Target: a sigma-70 family RNA polymerase sigma factor from Alistipes sp., possibly a single domain of it.

Target sequence: MSDNRRIVEALKTGDEETFKEVYTAFCAPLRHYATTILQNEQAAYEVVQDVFTAVWLNRKRLDAAKPLRNYLLRAVHNNSLRLLKYDEARRRREISAAAELHGGWDQEKEVPPPELAPAISRLPEQSRKVLLMSYWENKKNAAIATELSISVRTVETILYKVVKKLRGEIKKK

Starting nanobody (VHH): QVQLVESGGGLVQAGGSLRLSCAASGFTLSNYGAAWYRQAPGKEREWVAAIVYGDDSTKYADSVKGRFTISRDNAKNTVYLQMNSLKPEDTAVYYCYVFVDGAYWGQGTQVTVSA

Folding the sequences together gives this model.
């Protein structure tokens, strides 16, 4: 973490060389990740560019005590899902209340490793939605329950089972 | 609901001035950085100016340095772009940008600079 702290502190002071190094290191993995969500390489490129613009403009909000990688992954995830939902939600207005929490800063929930993508894609749709809303959109269980019209206990049960299953996939590796 | 609405565009002769406004709603603008972009017909959208969260430091594209000024009025929840000494090359649709829980863009305001 000392390397992460040094990098984040440099970004917060506006060090352009550090910003270029971070962009170079993360741009391709983040574009790949966004492509798995959007299935559109140009849209994925734009999502990632928007996130890095945001990193620069909002650099004073970065927390040197938290992994920058997780912040970037969460920001790309949320921006990708918002873009996807924007196409669907022109008719439904699905912007979440979490938007006002200055979202994008990770609460130490980790984005699942890429090797879990097949296991996530095989989840039933509701289970996959609950997982994504909890760990990538950073929504509270009560908000998930309301949005999906299910009980909070059902959300809790789904999360427990899904996380346990995915952790089992990691251990086999 | 997060929304950005640009205004203040129009037709102006070369050498003239315009002030663009970007009114923000659904969030507190002073908690974020903001930027202006522009897109001329047949060209890609390009960055013009930025104001950074925290110290409100500013940065400009080389093509507009010394002529354009980005600022904001937190009481009005609004970002401005003061454009002076306008050139025909500045003709474009101007967009403001903020990242809250994702990227937000305004609808754009047309600026046309006649020779």
């Amino acid at each position: 973490m000392s390397d992460n702290r040094r990098i984040v502190e440099a970004l917060k002071t506006g060090d352009e060389e550090t910003f270029k190094e971070v962009y170079t290191a993360f741009c391709a993995p983040l574009r790949h990740y966004a492509t798995t969500i959007l299935q559109n390489e140009q849209a994925a490129y734009e999502v990632v560019q928007d996130v890095f613009t945001a990193v620069w403009l909002n650099r004073k909000r970065l927390d040197a005590a938290k992994p920058l990688r997780n912040y970037l992954l969460r920001a790309v995830h949320n921006n990708s899902l918002r873009l996807l939902k924007y196409d669907e939600a022109r008719r439904r207005r699905e912007i979440s209340a979490a938007a006002e929490l200055h979202g994008g800063w990770d609460q130490e929930k980790e984005v699942p490793p890429p090797e879990l993508a097949p296991a996530i894609s095989r989840l039933p749709e509701q289970s996959r939605k609950v997982l994504l809303m909890s760990y990538w959109e950073n929504k509270k269980n009560a908000a998930i329950a309301t949005e999906l019209s299910i009980s909070v206990r059902t959300v809790e049960t789904i999360l427990y089972k899904v996380v346990k299953k995915l952790r089992g996939e990691i251990k086999k590796k | 609901q997060v929304q950005l609405v640009e205004s203040g565009g129009g037709l102006v002769q070369a050498g003239g001035s315009l002030r663009l406004s970007c009114a923000a709603s659904g969030f507190t603008l002073s908690n974020y950085g903001a930027a202006w972009y522009r897109q001329a017909p047949g060209k890609e959208r390009e960055w013009v100016a930025a104001i950074v969260y925290g110290d409100d430091s500013t940065k400009y594209a080389d093509s507009v340095k010394g002529r354009f000024t980005i600022s904001r009025d937190n009481a009005k929840n609004t970002v401005y772009l003061q454009m002076n000494s306008l050139k025909p090359e500045d003709t474009a649709v101007y967009y403001c940008y903020v990242f809250v829980d994702g990227a937000y863009w305004g609808q754009g305001t047309q600026v046309t600079v006649s020779a």

Every structure and binding outcome here is a computed prediction, untested by experiment.

## Mutant 1

Q: With each chain numbered sequentially, binder Asn31 in CDR1 makes a backbone hydrogen bond to target Arg61, while Val100 in CDR3 has no stable contact. Does N31D+V100L hurt or help predicted binding?

A: It helps, and this mutant becomes the incumbent, the design on which further substitutions are made. Asp31 keeps the bond, Leu100 still lacks a stable partner, and binder Arg45 gains a salt bridge to target Asp50. A negative charge near target Arg61 may be favorable, but neither substitution can be credited alone.

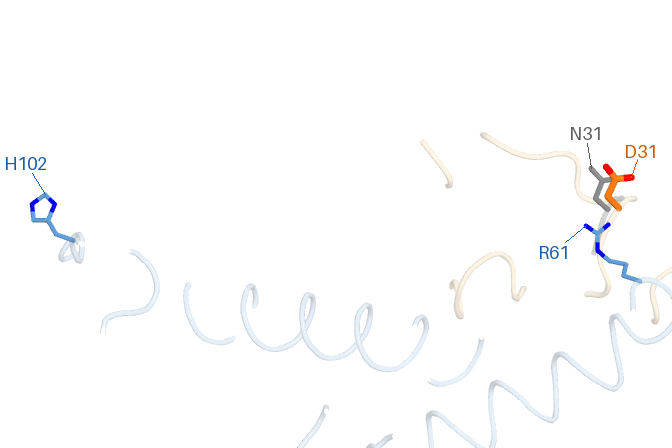
N31D beside target Arg61 and His102, with the old side chain gray, the new one orange and target residues blue. Dashes in these pictures mark polar contacts in a single prediction; a bond that most other predictions lack is treated as absent in the text.

## Mutant 2

Q: Binder Ala50 in CDR2 only grazes target Leu57. True or false: A50W changes binding very little?

A: False; predicted binding deteriorates, so the incumbent stays. Trp50 lies against target Thr53, Trp56 and Leu57, but its bulky ring may crowd the interface enough to outweigh the added contact.

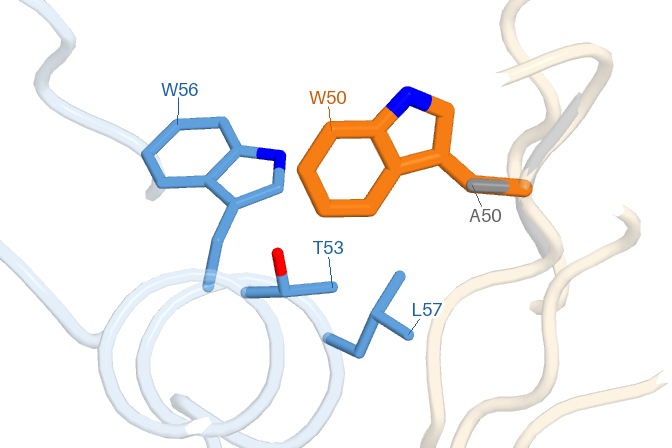
A50W with target Thr53, Trp56 and Leu57.

## Mutant 3

Q: Binder Tyr32 in CDR1 rests on target Arg61, and Val52 in CDR2 on target Leu57 and Arg59. Is Y32E+V52I worth pursuing?

A: No, it is predicted to bind worse. Glu32 forms a salt bridge with Arg61, and Ile52 keeps valine's partners. Binder Tyr53 gains contact with target Asn58, while binder Tyr104 loses a hydrogen bond to target Arg82. The salt bridge may not repay the lost aromatic packing, though either substitution could be responsible.

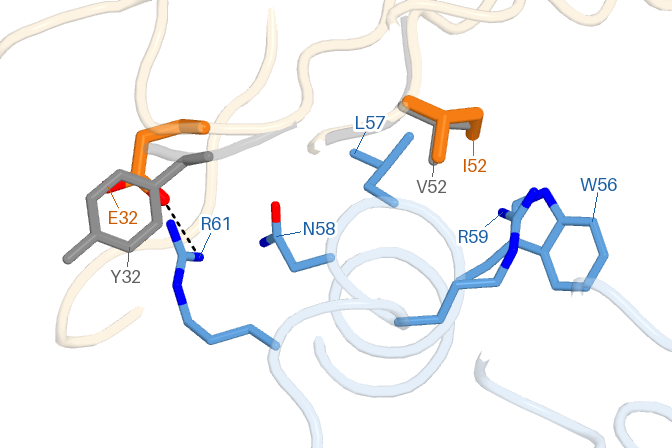
Y32E+V52I with target Trp56, Leu57, Arg59 and Arg61.

## Mutant 4

Q: Binder Phe99 in CDR3 sits among target Asp50, Val51, Ala54, Ala75 and Asn79. What is F99K likely to do to binding?

A: It is predicted to diminish it greatly, and no reliable bound arrangement emerges. Lysine probably cannot replace a broad, nonpolar ring on this partly hydrophobic helical patch, where burying a charge would be costly.

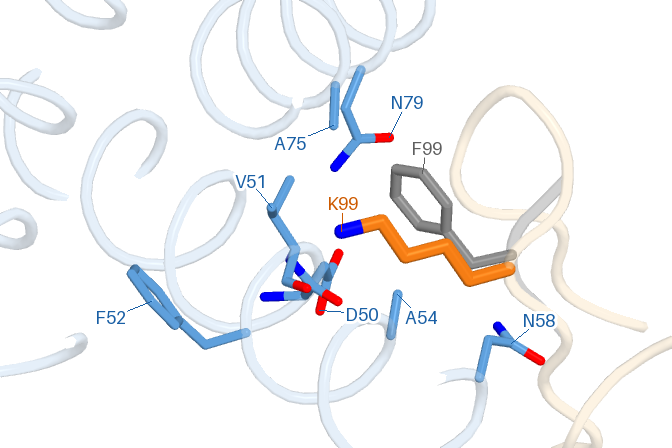
F99K overlaid on the incumbent's pose, with target Asp50, Val51, Ala54, Ala75 and Asn79.

## Mutant 5

Q: The backbone of binder Gly33 in CDR1 hydrogen-bonds to target Asn58. Does G33S hurt or help?

A: It hurts predicted binding badly, leaving the binder's placement uncertain. This close approach may leave no room for a side chain, or the loop may need backbone angles that favor glycine.

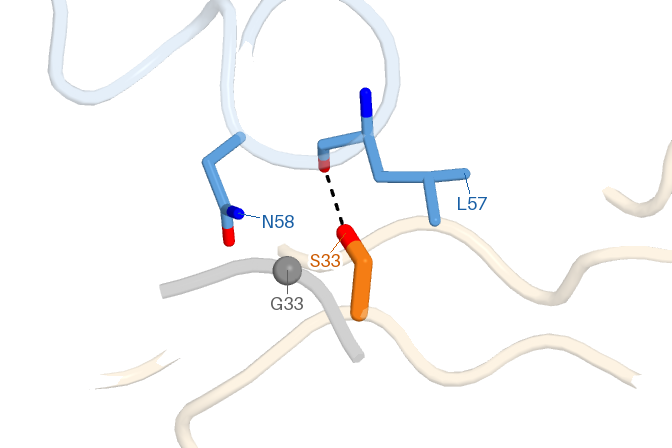
G33S with target Leu57 and Asn58.

## Mutant 6

Q: Binder Gly102 in CDR3 lightly brushes target Asn79 and Arg82. True or false: compared with the incumbent, G102A changes binding very little?

A: False; predicted binding improves, and this mutant becomes the incumbent. Ala102 fits against target Asn78, Asn79 and Arg82. The backbones of binder Phe99 and Asp101 gain hydrogen bonds to target Asn58 and Asn78 respectively, although binder Tyr104 loses its bond to Arg82. The added methyl probably fills a small gap and steadies the loop.

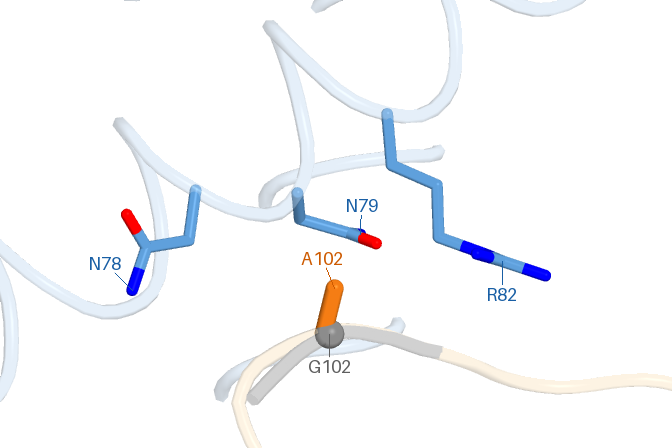
G102A with target Asn78, Asn79 and Arg82.

## Mutant 7

Q: Binder Phe99 covers the patch around target Ala54, and binder Ala102 meets target Asn78, Asn79 and Arg82. Is F99K+A102T worth pursuing?

A: No, it is expected to bind far worse, and its contacts cannot be assigned with confidence. F99K was already very damaging alone, so this says little about threonine at 102.

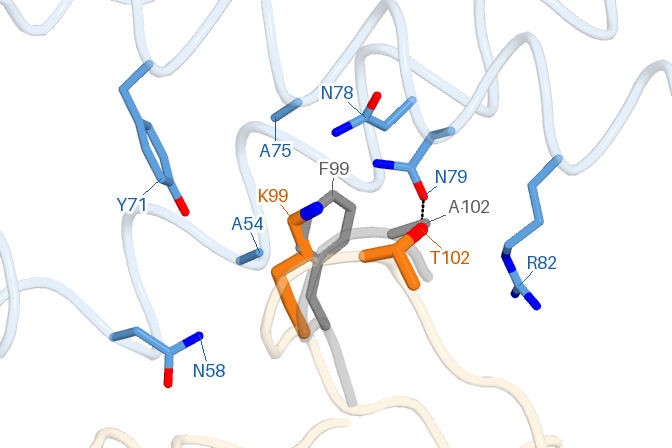
F99K+A102T with target Ala54, Asn58, Asn78, Asn79 and Arg82.

## Mutant 8

Q: Binder Asp31 hydrogen-bonds through its backbone to target Arg61. What is D31L likely to do to binding?

A: The prediction is a steep decline. Leu31 keeps that bond, but binder Phe99 loses its backbone bond to target Asn58. These contacts hardly explain so large a drop; a polar or negative side chain may simply suit the arginine's surroundings better than a greasy one.

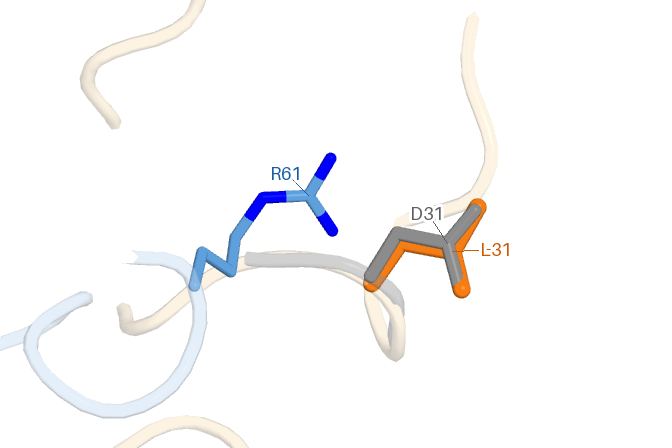
D31L with target Arg61.

## Mutant 9

Q: Binder Val52 touches target Leu57 and Arg59, while binder Phe99 spans target Asp50, Val51, Ala54, Ala75 and Asn79. Does V52I+F99N hurt or help?

A: It hurts modelled binding severely. Ile52 retains only Leu57, and Asn99 only Ala54 and the backbone bond to target Asn58. Binder Tyr32 gains contact with Asn58, but binder Tyr37 loses its hydrogen bond to target Thr53, and binder Tyr97 its packing against Asp50. Losing the ring is a plausible cause, though V52I may contribute.

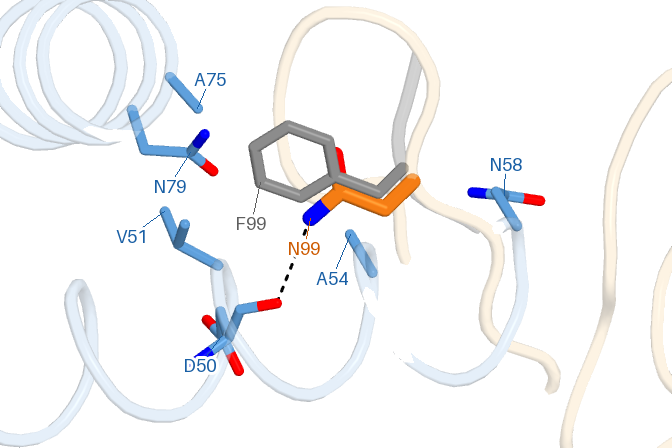
F99N with target Asp50, Val51, Ala54, Asn58, Ala75 and Asn79.

## Mutant 10

Q: Binder Tyr32 leans on target Arg61. Tyr97 in CDR3 contacts target Asp50, Thr53 and Leu57 and hydrogen-bonds to the Asp50 backbone. True or false: Y32F+Y97I changes binding very little?

A: False; computed binding weakens. Phe32 still meets Arg61, but Ile97 makes no lasting contact, and binder Phe99 loses target Val51, Ala75 and Asn79. Binder Arg45 gains packing and a hydrogen bond with target Glu46, and binder Ala50 settles against Leu57. The pattern suggests that Tyr97 helps seat Phe99, although Y97I is not tested alone.

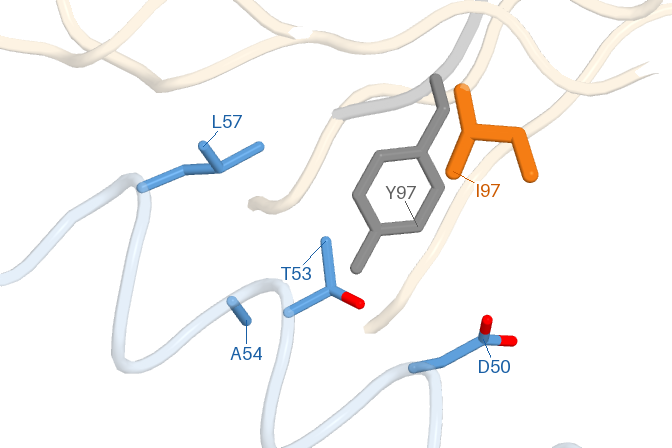
Y97I with target Asp50, Thr53, Ala54 and Leu57.

## Mutant 11

Q: Binder Val52 lies against target Leu57 and Arg59. Is V52M worth pursuing?

A: Not for binding, which is predicted to be about the same, so the incumbent stays. Met52 keeps Leu57 and exchanges Arg59 for target Trp56, apparently an even trade. Binder Phe99 loses its backbone bond to target Asn58.

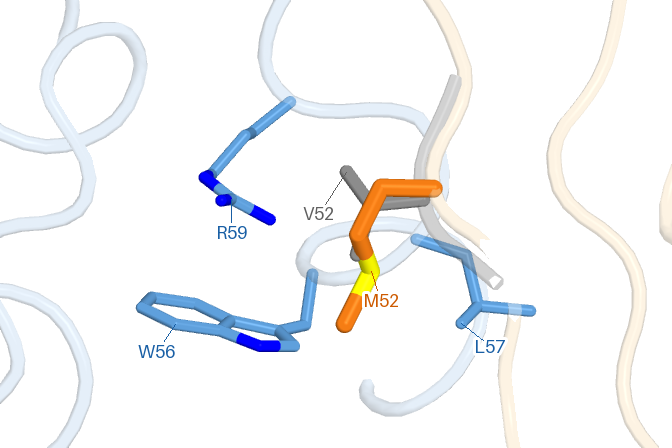
V52M with target Trp56, Leu57 and Arg59.

## Mutant 12

Q: Binder Ala34 in CDR1 scarcely reaches target Leu57. What is A34S likely to do to binding?

A: Next to nothing, by prediction, and alanine is kept. Ser34 is just as marginal a contact, which probably explains the tolerance. The bond from binder Phe99 to target Asn58 again disappears without evident cost, so its loss alone is unlikely to explain D31L.

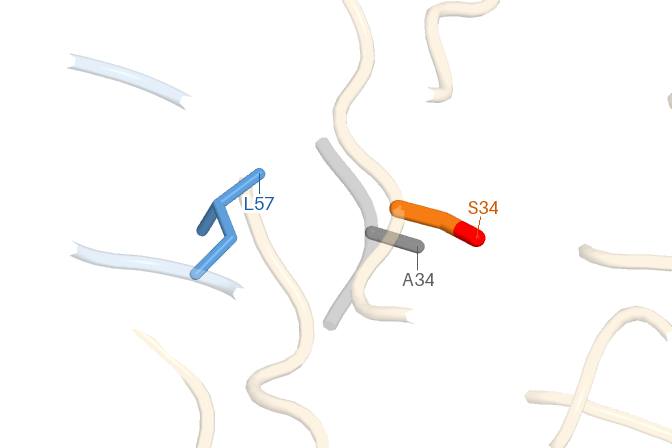
A34S with target Leu57.

## Mutant 13

Q: The ring of binder Phe99 contacts target Asp50, Val51, Ala54, Ala75 and Asn79. Does F99H hurt or help?

A: It hurts predicted binding greatly. His99 keeps the backbone bond to target Asn58 and adds a hydrogen bond to Asn79, but its packing shrinks to Ala54. Binder Tyr97 also loses its packing against Asp50. Aromaticity alone seems insufficient: the site appears to need phenylalanine's size and nonpolar surface.

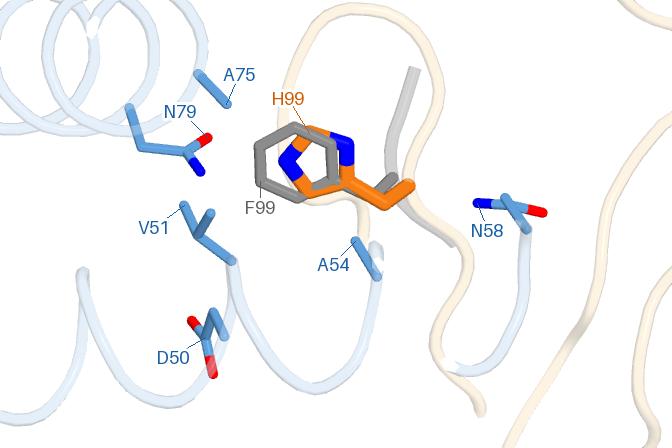
F99H with target Asp50, Val51, Ala54, Asn58, Ala75 and Asn79.

## Mutant 14

Q: Binder Phe99 occupies the patch around target Ala54. Ala103 in CDR3 touches target Asp50, and its backbone hydrogen-bonds to target Asn79 and Arg82. True or false: F99V+A103P changes binding very little?

A: False; predicted binding deteriorates sharply, with no dependable model of the complex. Valine may be too short to fill the patch, while proline removes a backbone NH and may distort the loop. Their effects cannot be separated.

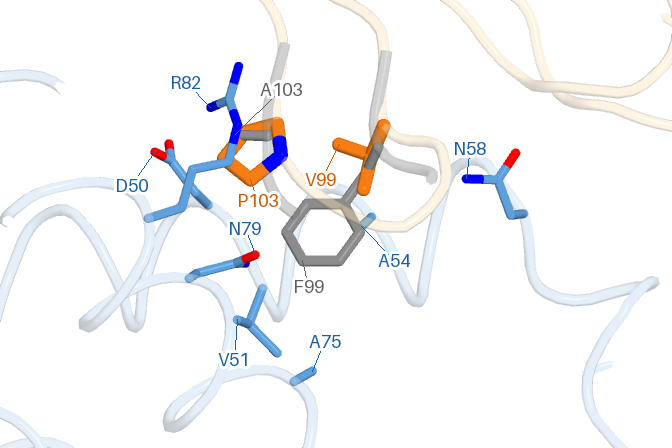
F99V+A103P with target Asp50, Val51, Ala54, Asn79 and Arg82.

## Mutant 15

Q: Binder Gly33 bonds to target Asn58, and binder Val52 contacts target Leu57 and Arg59. Is G33R+V52R worth pursuing?

A: No, it is predicted to bind far worse and finds no convincing placement. The arginines probably bring excess bulk and repulsion near target Arg59, Lys60 and Arg61. Given the G33S result, losing glycine might be enough.

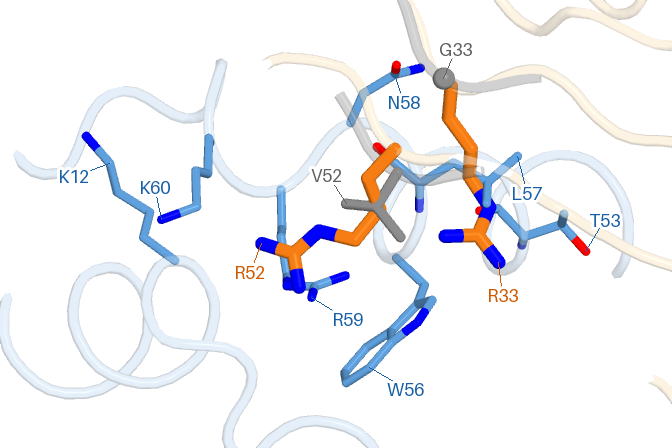
G33R+V52R overlaid on the incumbent's pose, with target Leu57, Asn58, Arg59 and Lys60.

## Mutant 16

Q: Binder Phe99 and Ala103 both contact target Asp50 and Asn79, among their other partners. What is F99L+A103T likely to do to binding?

A: It is expected to weaken it greatly, and the bound geometry is unresolved. Leucine is hydrophobic but lacks a flat ring, and branched threonine may disturb the backbone bonds at 103. Either or both could be responsible.

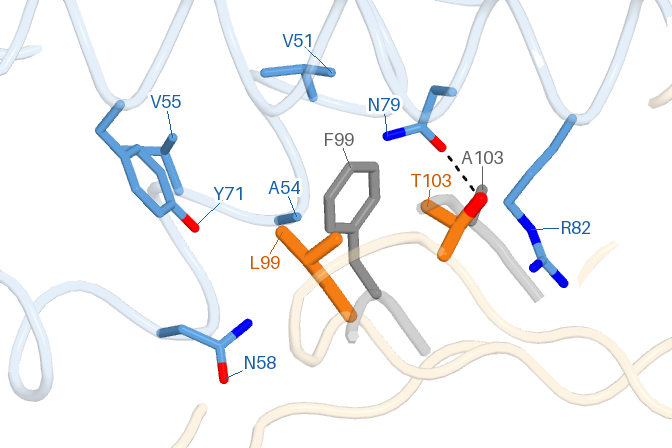
F99L+A103T with target Val51, Ala54, Asn58, Asn79 and Arg82.

## What the predictions favor

The best design is mutant 6, carrying N31D+V100L+G102A. It is predicted to bind far better than the starting nanobody, with a confidently modelled interface.

Final sequence: QVQLVESGGGLVQAGGSLRLSCAASGFTLSDYGAAWYRQAPGKEREWVAAIVYGDDSTKYADSVKGRFTISRDNAKNTVYLQMNSLKPEDTAVYYCYVFLDAAYWGQGTQVTVSA

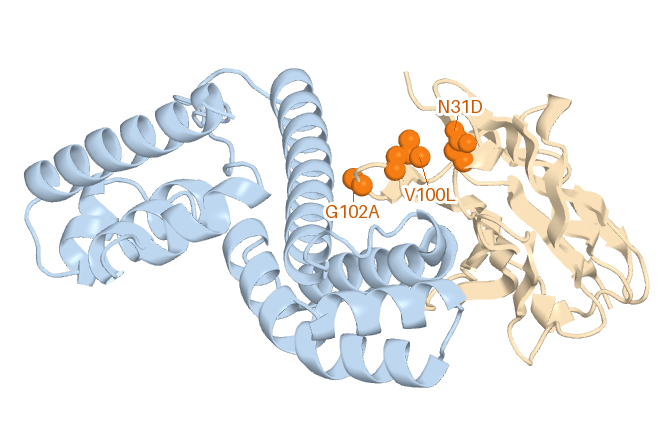
The final complex, with the target pale blue, the binder pale orange and the side chains that differ from the start as orange spheres.

The predictions favor a CDR3 that fits closely against the target's helices. Binder Phe99 supplies a large nonpolar ring over target Val51, Ala54 and Ala75, and every mutant replacing it fares far worse. Binder Tyr97 appears to support it, while small alanines at 102 and 103 fit beside target Asn79 and Arg82.

In CDR1, they favor glycine at 33 and aspartate over leucine at 31, with Tyr32 resting on target Arg61. Binder Tyr37, Tyr53 and Lys59, never varied, bond to target Thr53, Leu57 and Glu16 respectively. Binder position 52 accepts valine or methionine, and 34 alanine or serine.

The predictions argue against tryptophan at binder position 50, any side chain at 33, and smaller or polar replacements at 99, even when they offer a new hydrogen bond.